# Reading a minibinder's interface with a *Clostridioides difficile* M48 metallopeptidase

The target is an M48 family metallopeptidase from *Clostridioides difficile*.

Target sequence: KCLYVGEEYHLVIKELLRDSVKKSNCRITINEYQIVVQTNDTSTDFIKKSLKSWYKMESERIVLERIDFLKLNCEIMKQLVPASVKVKEQNKRWGSCTAQKNIYINSKISMARLDVIDYVIIHEFSHLVHMNHSKKFYDLVKSIMPDYKDKENWLKINGYKIII

Starting binder: QPLGDFSPPGSEEAQRIDDELLEAEDELDDLLLGDISPEQRRAIRRLRREAQRLQDELEDLEEQGPNANPEDYERFYRELEEFRRELRRQ

Here is the predicted structure of the unmutated complex.
């Protein structure tokens, strides 16, 4: 069972015929209640690598879309301009913001609810103004997303499910 | 380890090192996009994993605060210097 945008999906592996000279490949699609991996290589390592890549691509797409959404719907977000935003595999954190204003969002973030993804973006964008988790930092976060604690709580409760 | 934290590194020095490691991963990722030999690709992937391991280790050490074993910090800094040396060779 795999999370995608806050919902659980059945993982379905569809094996394709493998010619001995063909390289491992896969195609991953999502439908109603399934994430379908069509592949000529059903080894556990290849499937995990393929899923990691797919989630990363989905996270990249969704993060860009949500940043656009947040900027359209929040004047404060329009004023927050990072040097870069990238999706990166991170073992212990949902995101990071460097002193050079480079923002990194966890590559598994596409597993979380959409509003939680928004919160992670807002959290990291708020570091463009307040590098430390001070009262001023959380006041800024709250001014953008008044119910941010619900999203924080979702991450605490469900973070263990965000693995590949 | 489950994800569940937005903890920044504790000290300003730790934050600078963490920034350095994140940006090194970007540099290594850029090199992987280029036309490089399989041997170079393996070496660069090894370095990328090492950057991540060092980030995790630094975060664990900073979380321990005053209780951290000084020998663990000494090992960390030695490994960080080796990583920096290897990165420059790329």
């Amino acid at each position: 069972k795999c999370l995608y945008v806050g919902e659980e999906y059945h993982l379905v592996i569809k094996e394709l015929l493998r010619d001995s000279v063909k390289k491992s490949n896969c195609r991953i699609t999502i439908n109603e209640y399934q994430i379908v991996v069509q592949t000529n290589d059903t080894s556990t390592d290849f499937i995990k690598k393929s899923l990691k890549s797919w989630y990363k691509m989905e996270s990249e797409r969704i993060v860009l879309e949500r940043i656009d959404f947040l900027k359209l719907n929040c004047e404060i977000m329009k004023q927050l301009v990072p040097a870069s935003v990238k999706v990166k595999e991170q073992n212990k954190r949902w995101g990071s913001c460097t002193a050079q204003k480079n923002i990194y969002i966890n590559s598994k973030i596409s597993m979380a609810r959409l509003d939680v993804i928004d919160y992670v973006i807002i959290h990291e964008f708020s570091h463009l103004v307040h590098m430390n988790h001070s009262k001023k930092f959380y006041d800024l976060v709250k001014s953008i997303m008044p119910d941010y604690k619900d999203k924080e709580n979702w991450l605490k409760i469900n973070g263990y499910k965000i693995i590949i | 380890q489950p994800l569940g934290d937005f903890s920044p590194p504790g000290s300003e020095e730790a934050q600078r090192i963490d920034d350095e490691l994140l940006e090194a991963e970007d540099e290594l990722d850029d090199l992987l996009l280029g036309d490089i030999s399989p041997e170079q690709r393996r070496a660069i992937r090894r370095l990328r994993r090492e950057a991540q391991r060092l980030q995790d280790e630094l975060e664990d050490l900073e979380e321990q605060g005053p209780n951290a074993n000084p020998e663990d910090y000494e090992r960390f800094y030695r490994e960080l210097e080796e990583f920096r040396r290897e990165l420059r060779r790329q």

All structures here are computer models, and the binding outcomes are predicted from them rather than measured.

## The N-terminal loop and helix 2

With D5P applied to the starting binder, our first reference, predicted binding is about the same. D5, in the binder's N-terminal loop, makes a backbone-to-backbone hydrogen bond with target W94. Proline keeps that bond and adds a contact with target L155, so the acidic side chain seems dispensable. The reference stays as it is.

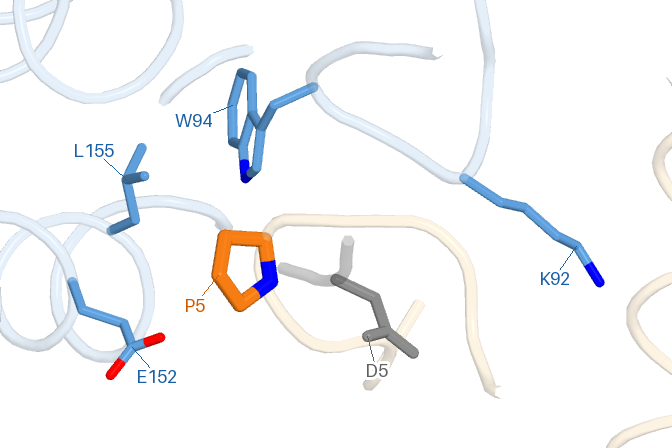
D5P near target W94 and L155, with the old side chain gray, the new one orange and target residues blue. These views use one predicted model apiece and draw its polar contacts as dashes; the description keeps to bonds found in a majority of the models.

D56L, when placed in the reference, shifts predicted binding unfavorably. D56, on helix 2, hydrogen-bonds to target N91 and lies against both N91 and K92. Leucine still touches N91 but has no polar group to bond with it, which probably explains the drop. Contacts along helix 1 also rearrange. D56 stays.

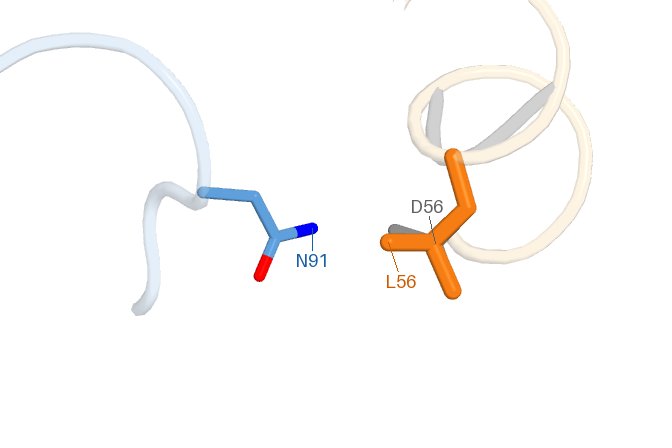
D56L beside target N91, with the earlier binder laid onto the new pose.

With L3I+Q52N in place, the modeled mutant engages the target about as well as the reference. In the loop, L3 rests along target N91 through W94, while isoleucine reaches only R93 and W94. On helix 2, Q52 merely grazes target E89 and N91, whereas asparagine hydrogen-bonds to N91 and the E89 backbone. The effects may cancel or both be small, and neither change is kept.

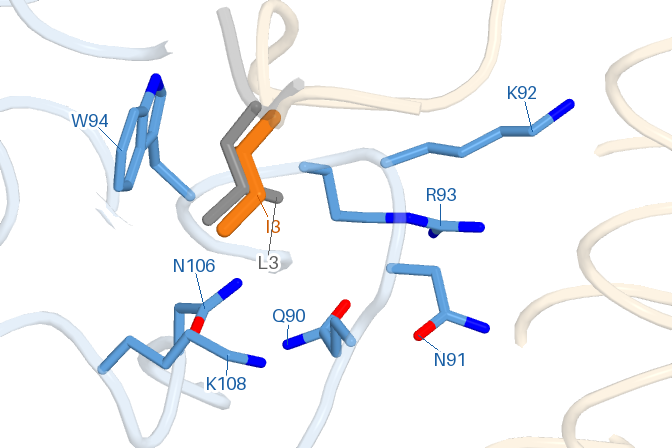
L3I with target N91, K92, R93 and W94.

With P2Y+E59N applied, predicted binding is reduced. Loop position 2 has no stable target contact as either residue. On helix 2, E59 lies against target K92 and forms a salt bridge with R93; asparagine retains only the K92 contact. Binder E25 also loses its salt bridge to target K88. Either change could be responsible, and both are dropped.

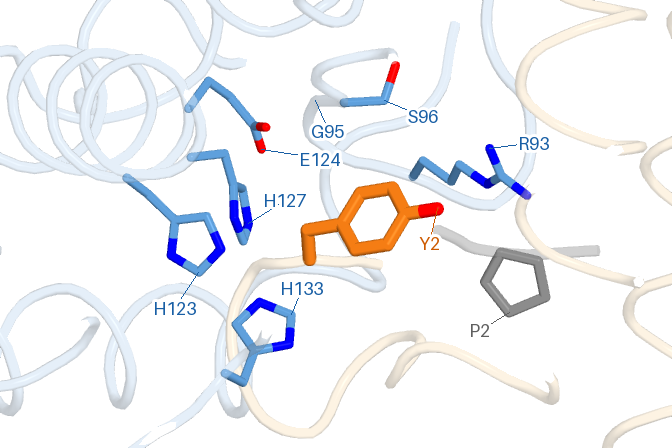
P2Y with target R93, H123, E124 and H127, the earlier binder laid onto the new pose.

## The two helices and the adjoining loop

L22F, when placed in the reference, shifts predicted binding sharply for the worse. L22, on helix 1, nestles against K88 and Y104 in the target's strands. With phenylalanine the model finds no reliable binding arrangement, so there are no new contacts to read. A rigid ring may simply be too bulky here. Leucine stays.

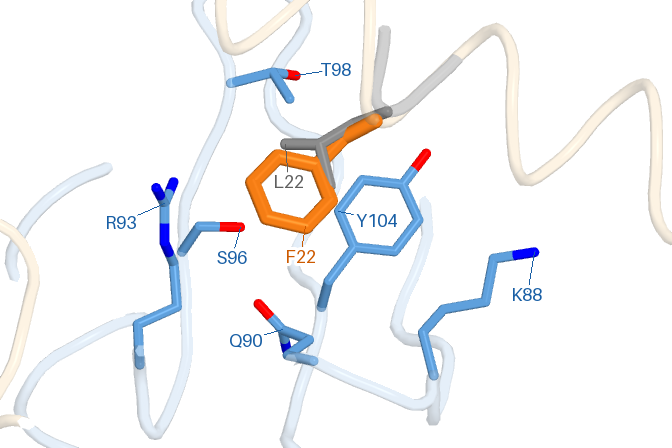
L22F among target K88, T98 and Y104.

With Q55L+E59R in place on helix 2, the target is predicted to be engaged less well than by the reference. Position 55 only brushes target R93, before and after. R59 still touches target K92, but puts a positive charge beside R93 where there was a salt bridge. Repulsion is a plausible cause, though the two changes are not separated. Neither is carried forward.

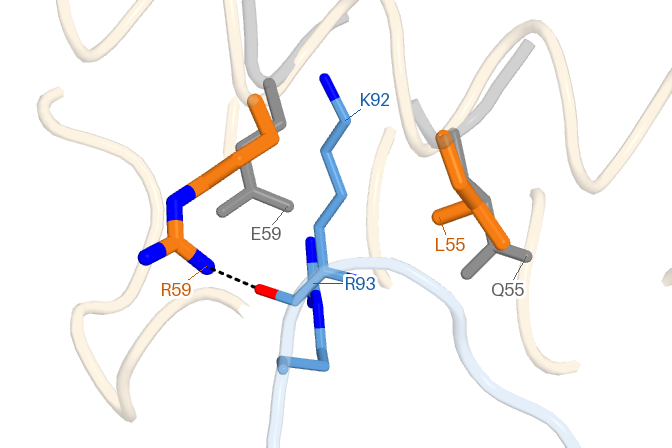
Q55L+E59R beside target K92 and R93.

With D19K applied, predicted binding is greatly reduced. D19, on helix 1, sits against target T98 and hydrogen-bonds to the backbone of A99. The lysine mutant has no dependable modeled pose. A short carboxylate can accept a hydrogen bond from a backbone NH, a job that a long, positive lysine is unlikely to take over. D19 remains.

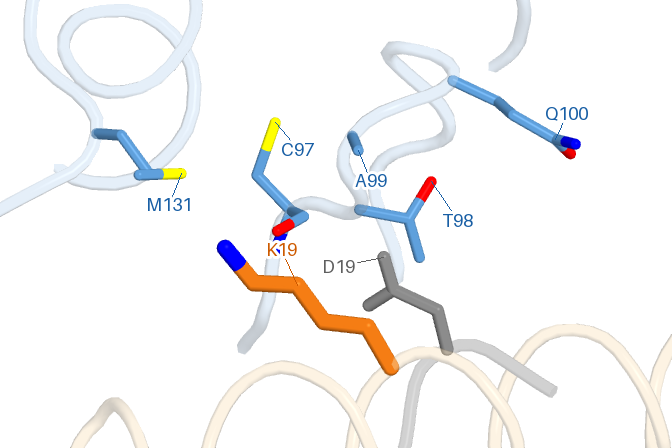
D19K near target T98, A99 and Q100.

L3A, when placed in the reference, leaves predicted binding about where it was. Alanine gives up leucine's contacts along target N91 through W94 and only skims K92. Together with the earlier isoleucine mutant, this suggests that the side chain at loop position 3 contributes little, however extensive its contacts look. The reference is unchanged.

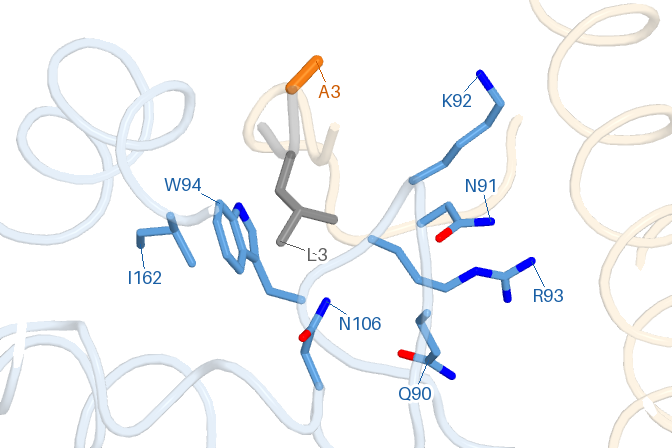
L3A alongside target N91, K92, R93 and W94.

With L22E in place, the modeled mutant engages the target worse than the reference, and in a different pose. Instead of meeting target K88 and Y104, this helix 1 residue now lies against Q90, N91 and R93, with a salt bridge to R93 and hydrogen bonds to the N91 and K92 backbone. Those bonds apparently do not compensate for leaving the original seat, which seems to suit a medium-sized aliphatic residue. L22 is retained.

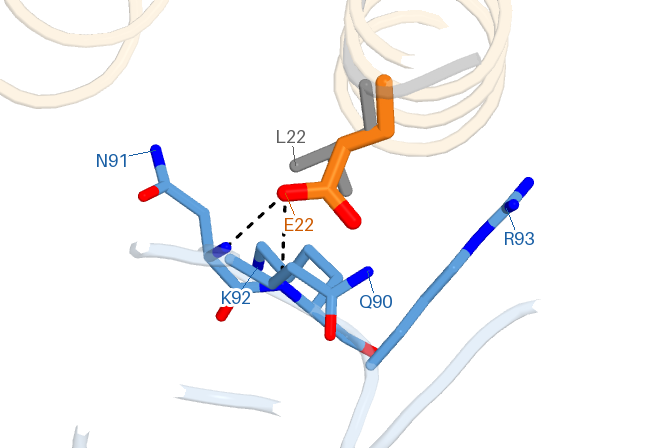
L22E with target Q90, N91, K92 and R93, the earlier binder laid onto the new pose.

## Helix 2 against target N91, K92 and R93

With E59L applied, predicted binding is enhanced, and this mutant becomes the reference. Leucine gives up the salt bridge and lies against target R93. Nearby, binder Q55 gains a hydrogen bond to R93, and binder D60 settles against target K92.

Arginine and lysine have long hydrocarbon stems, so a nonpolar partner can suit them. My inference is that leucine covers that surface while its neighbors handle the polar tips. This would also fit the asparagine and arginine mutants, which lose the salt bridge without supplying a similarly hydrophobic side chain.

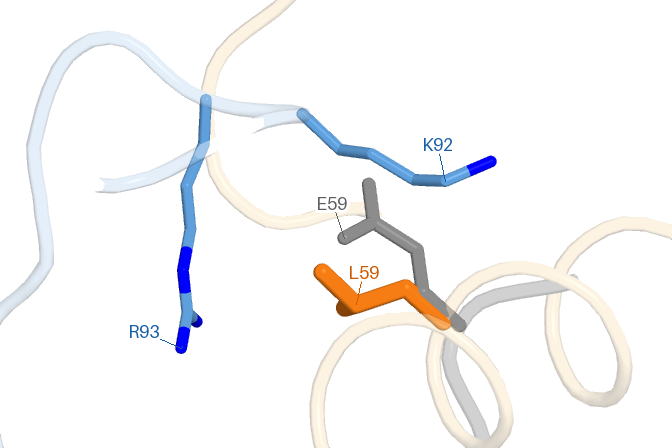
E59L against target K92 and R93.

D56H, when placed in the new reference, shifts predicted binding strongly downward. Histidine touches target K92 but loses the hydrogen bond and contact with N91. Along helix 2, Q52 loses a hydrogen bond to the target E89 backbone, while Q55 and L59 let go of target R93. As with leucine here, the likely problem is replacing a compact, acidic partner for N91. D56 stays.

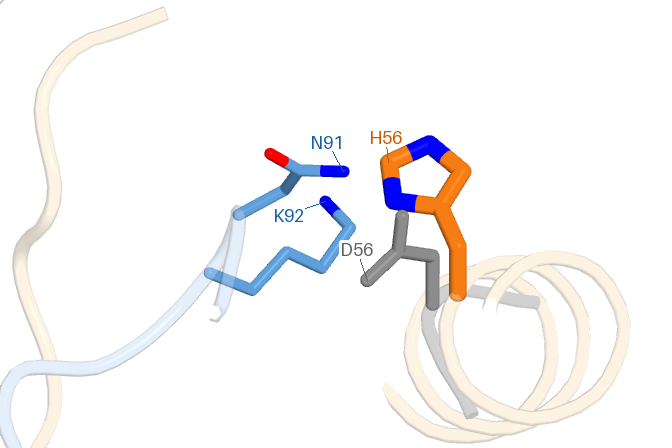
D56H beside target N91 and K92.

## The N-terminal loop and the charged residues on the helices

With G4A+F6W in place, the target is predicted to be engaged better than by the reference, and both loop changes are carried forward. G4 hardly reaches target W94, whereas alanine rests against L155 and K156. F6 already sits among target W94, Y119, V120 and H123. Tryptophan keeps those contacts, extends to R93 and L155, and hydrogen-bonds to H123, E124 and the G95 backbone. Its larger ring carries an NH, which should suit a site that is partly nonpolar and partly polar.

The loop also resettles: binder Q1 meets target Y160, P2 meets target N91 and K92, and D5 loses its backbone bond to target W94. This mutant alone cannot divide the credit between the two changes.

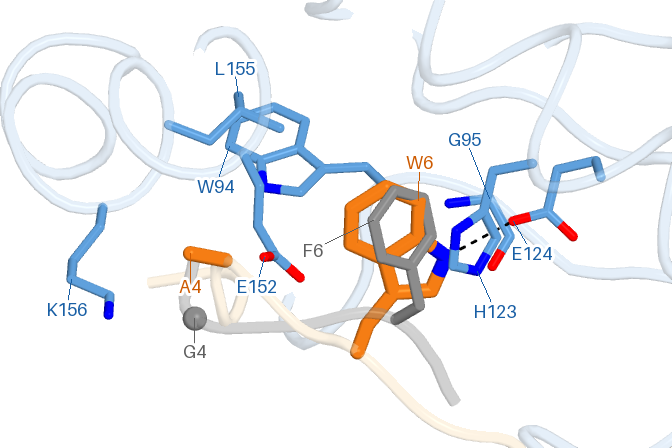
G4A+F6W with target W94, G95, H123, E124, L155 and K156.

With D19Y applied, predicted binding is much reduced. Tyrosine spreads from helix 1 over target T98, A99 and M131 but loses the hydrogen bond to the A99 backbone, and binder P2 comes away from target N91 through R93. Taken with the lysine result, this suggests that the short hydrogen-bond acceptor matters more than the surface covered. The change is discarded.

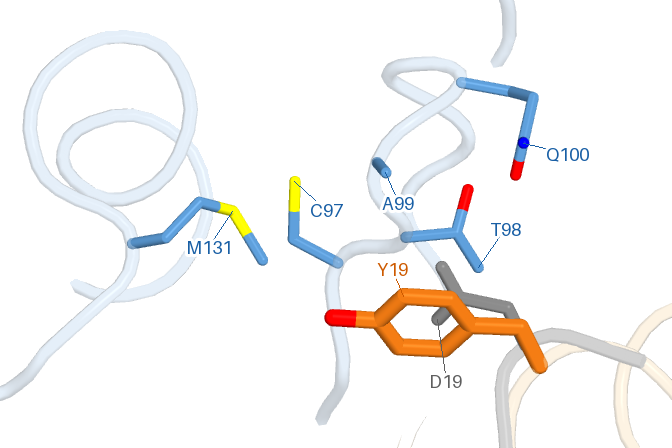
D19Y near target T98, A99 and M131.

W6F, when placed in the reference, shifts predicted binding unfavorably. Phenylalanine still sits among target W94, Y119, V120, H123 and L155, but the R93 contact and the hydrogen bonds to G95, H123 and E124 disappear. Binder Q1 and P2 lose contacts too. Since A4 is still present, this isolates a benefit from tryptophan, probably through its size and polar NH. W6 stays.

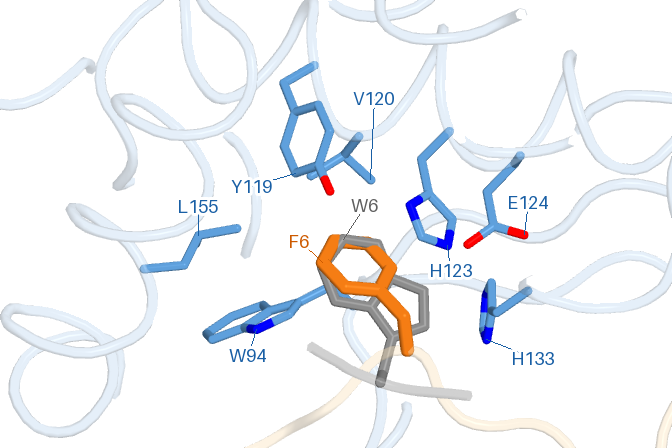
W6F among target W94, Y119, V120, H123 and E124.

With D18H in place, the target is predicted to be engaged far worse than by the reference. D18, on helix 1, forms a salt bridge with target R93, and the histidine mutant yields no trustworthy pose. Histidine is bulkier and mostly neutral, so the lost charge pairing is a likely cause. D18 is kept.

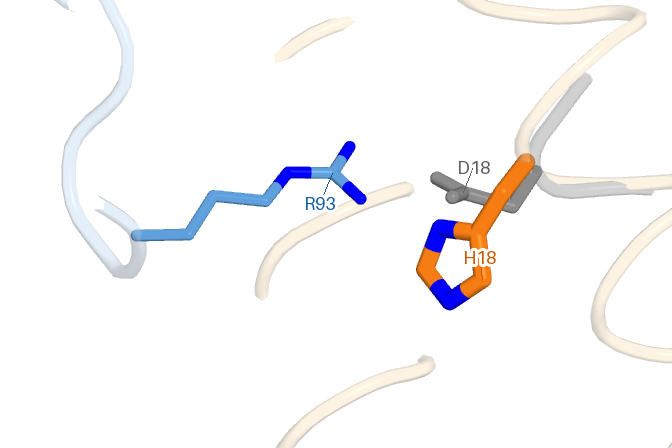
D18H by target R93, with the mutant laid onto the earlier design's pose.

With E23K applied, predicted binding drops steeply. In the reference, E23 on helix 1 makes only glancing contact with target T98, Q100, N102 and Y104. The mutant adopts a different pose, where lysine has no lasting target contact. Such light contacts do not explain so large a loss, though reversing a charge near a lysine-rich surface may contribute. E23 remains.

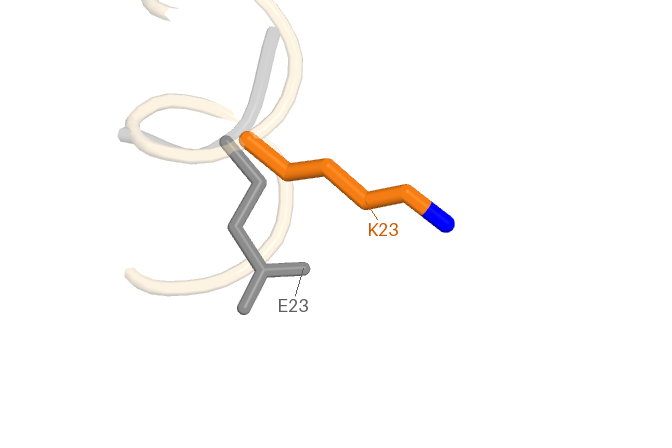
E23K, with the earlier binder laid onto the new pose.

D60Q, when placed in the reference, shifts predicted binding far in the unfavorable direction. D60, on helix 2, forms a salt bridge with target K92, which neutral glutamine scarcely reaches. Binder P2 also loses target N91 and K92, and Q1 loses target Y160. Perhaps the salt bridge holds K92 where the binder's loop can meet it. D60 stays.

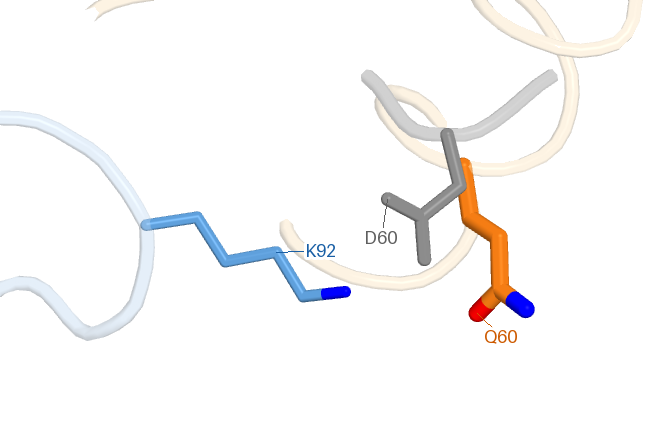
D60Q beside target K92.

With W6F+P8H in place, the modeled mutant engages the target less well than the reference. Phenylalanine again loses tryptophan's hydrogen bonds and its contact with target R93. Further along the loop, P8 rests against target H127 and H133, while histidine only grazes these and M131. W6F is unfavorable by itself, so the effect of P8H is unclear. Neither change is kept.

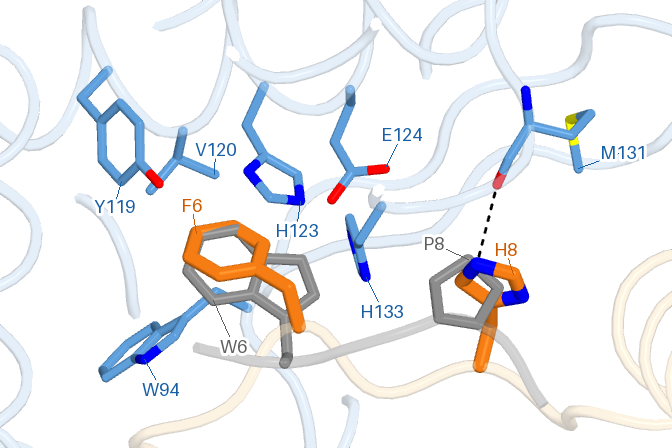
W6F+P8H with target W94, H123, E124, M131 and H133.

## The whole interface

The best design overall carries G4A+F6W+E59L. It is predicted to bind far better than the starting binder, and its interface is modeled with confidence.

Final binder: QPLADWSPPGSEEAQRIDDELLEAEDELDDLLLGDISPEQRRAIRRLRREAQRLQDELLDLEEQGPNANPEDYERFYRELEEFRRELRRQ

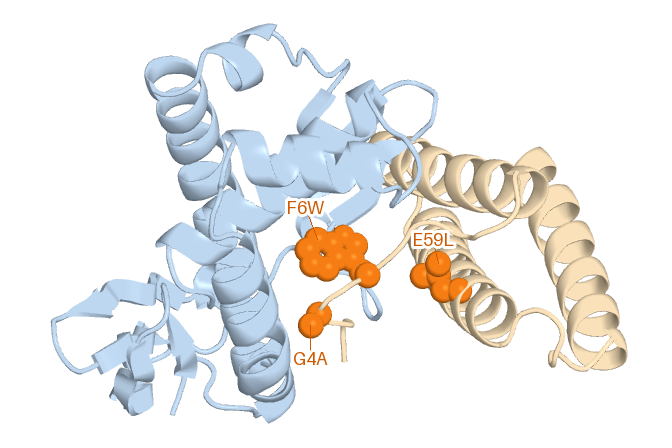
The final complex, with the target pale blue, the binder pale orange and side chains that differ from the start as orange spheres.

So what does this target want? In the binder's loop, the predictions favor tryptophan at position 6, filling the site around target W94, Y119, V120 and L155 while hydrogen-bonding near H123 and E124. A4 accompanies it, but its own contribution is untested. Positions 3 and 5 look tolerant, at least in the starting binder.

On helix 1, they favor D18 for target R93, D19 for the target A99 backbone, and leucine at 22 against target K88, T98 and Y104. Glutamate is preferred to lysine at 23, for reasons the contacts leave open. On helix 2, they favor D56 for target N91 and D60 for target K92, with leucine at 59 lying against K92 and R93.

The predictions argue against replacing those aspartates with neutral, bulky or positive residues, against a ring or a charge at 22, and against shrinking W6. They also discourage treating every salt bridge alike: those from D18 and D60 appear important, while position 59 does better with a hydrophobic side chain.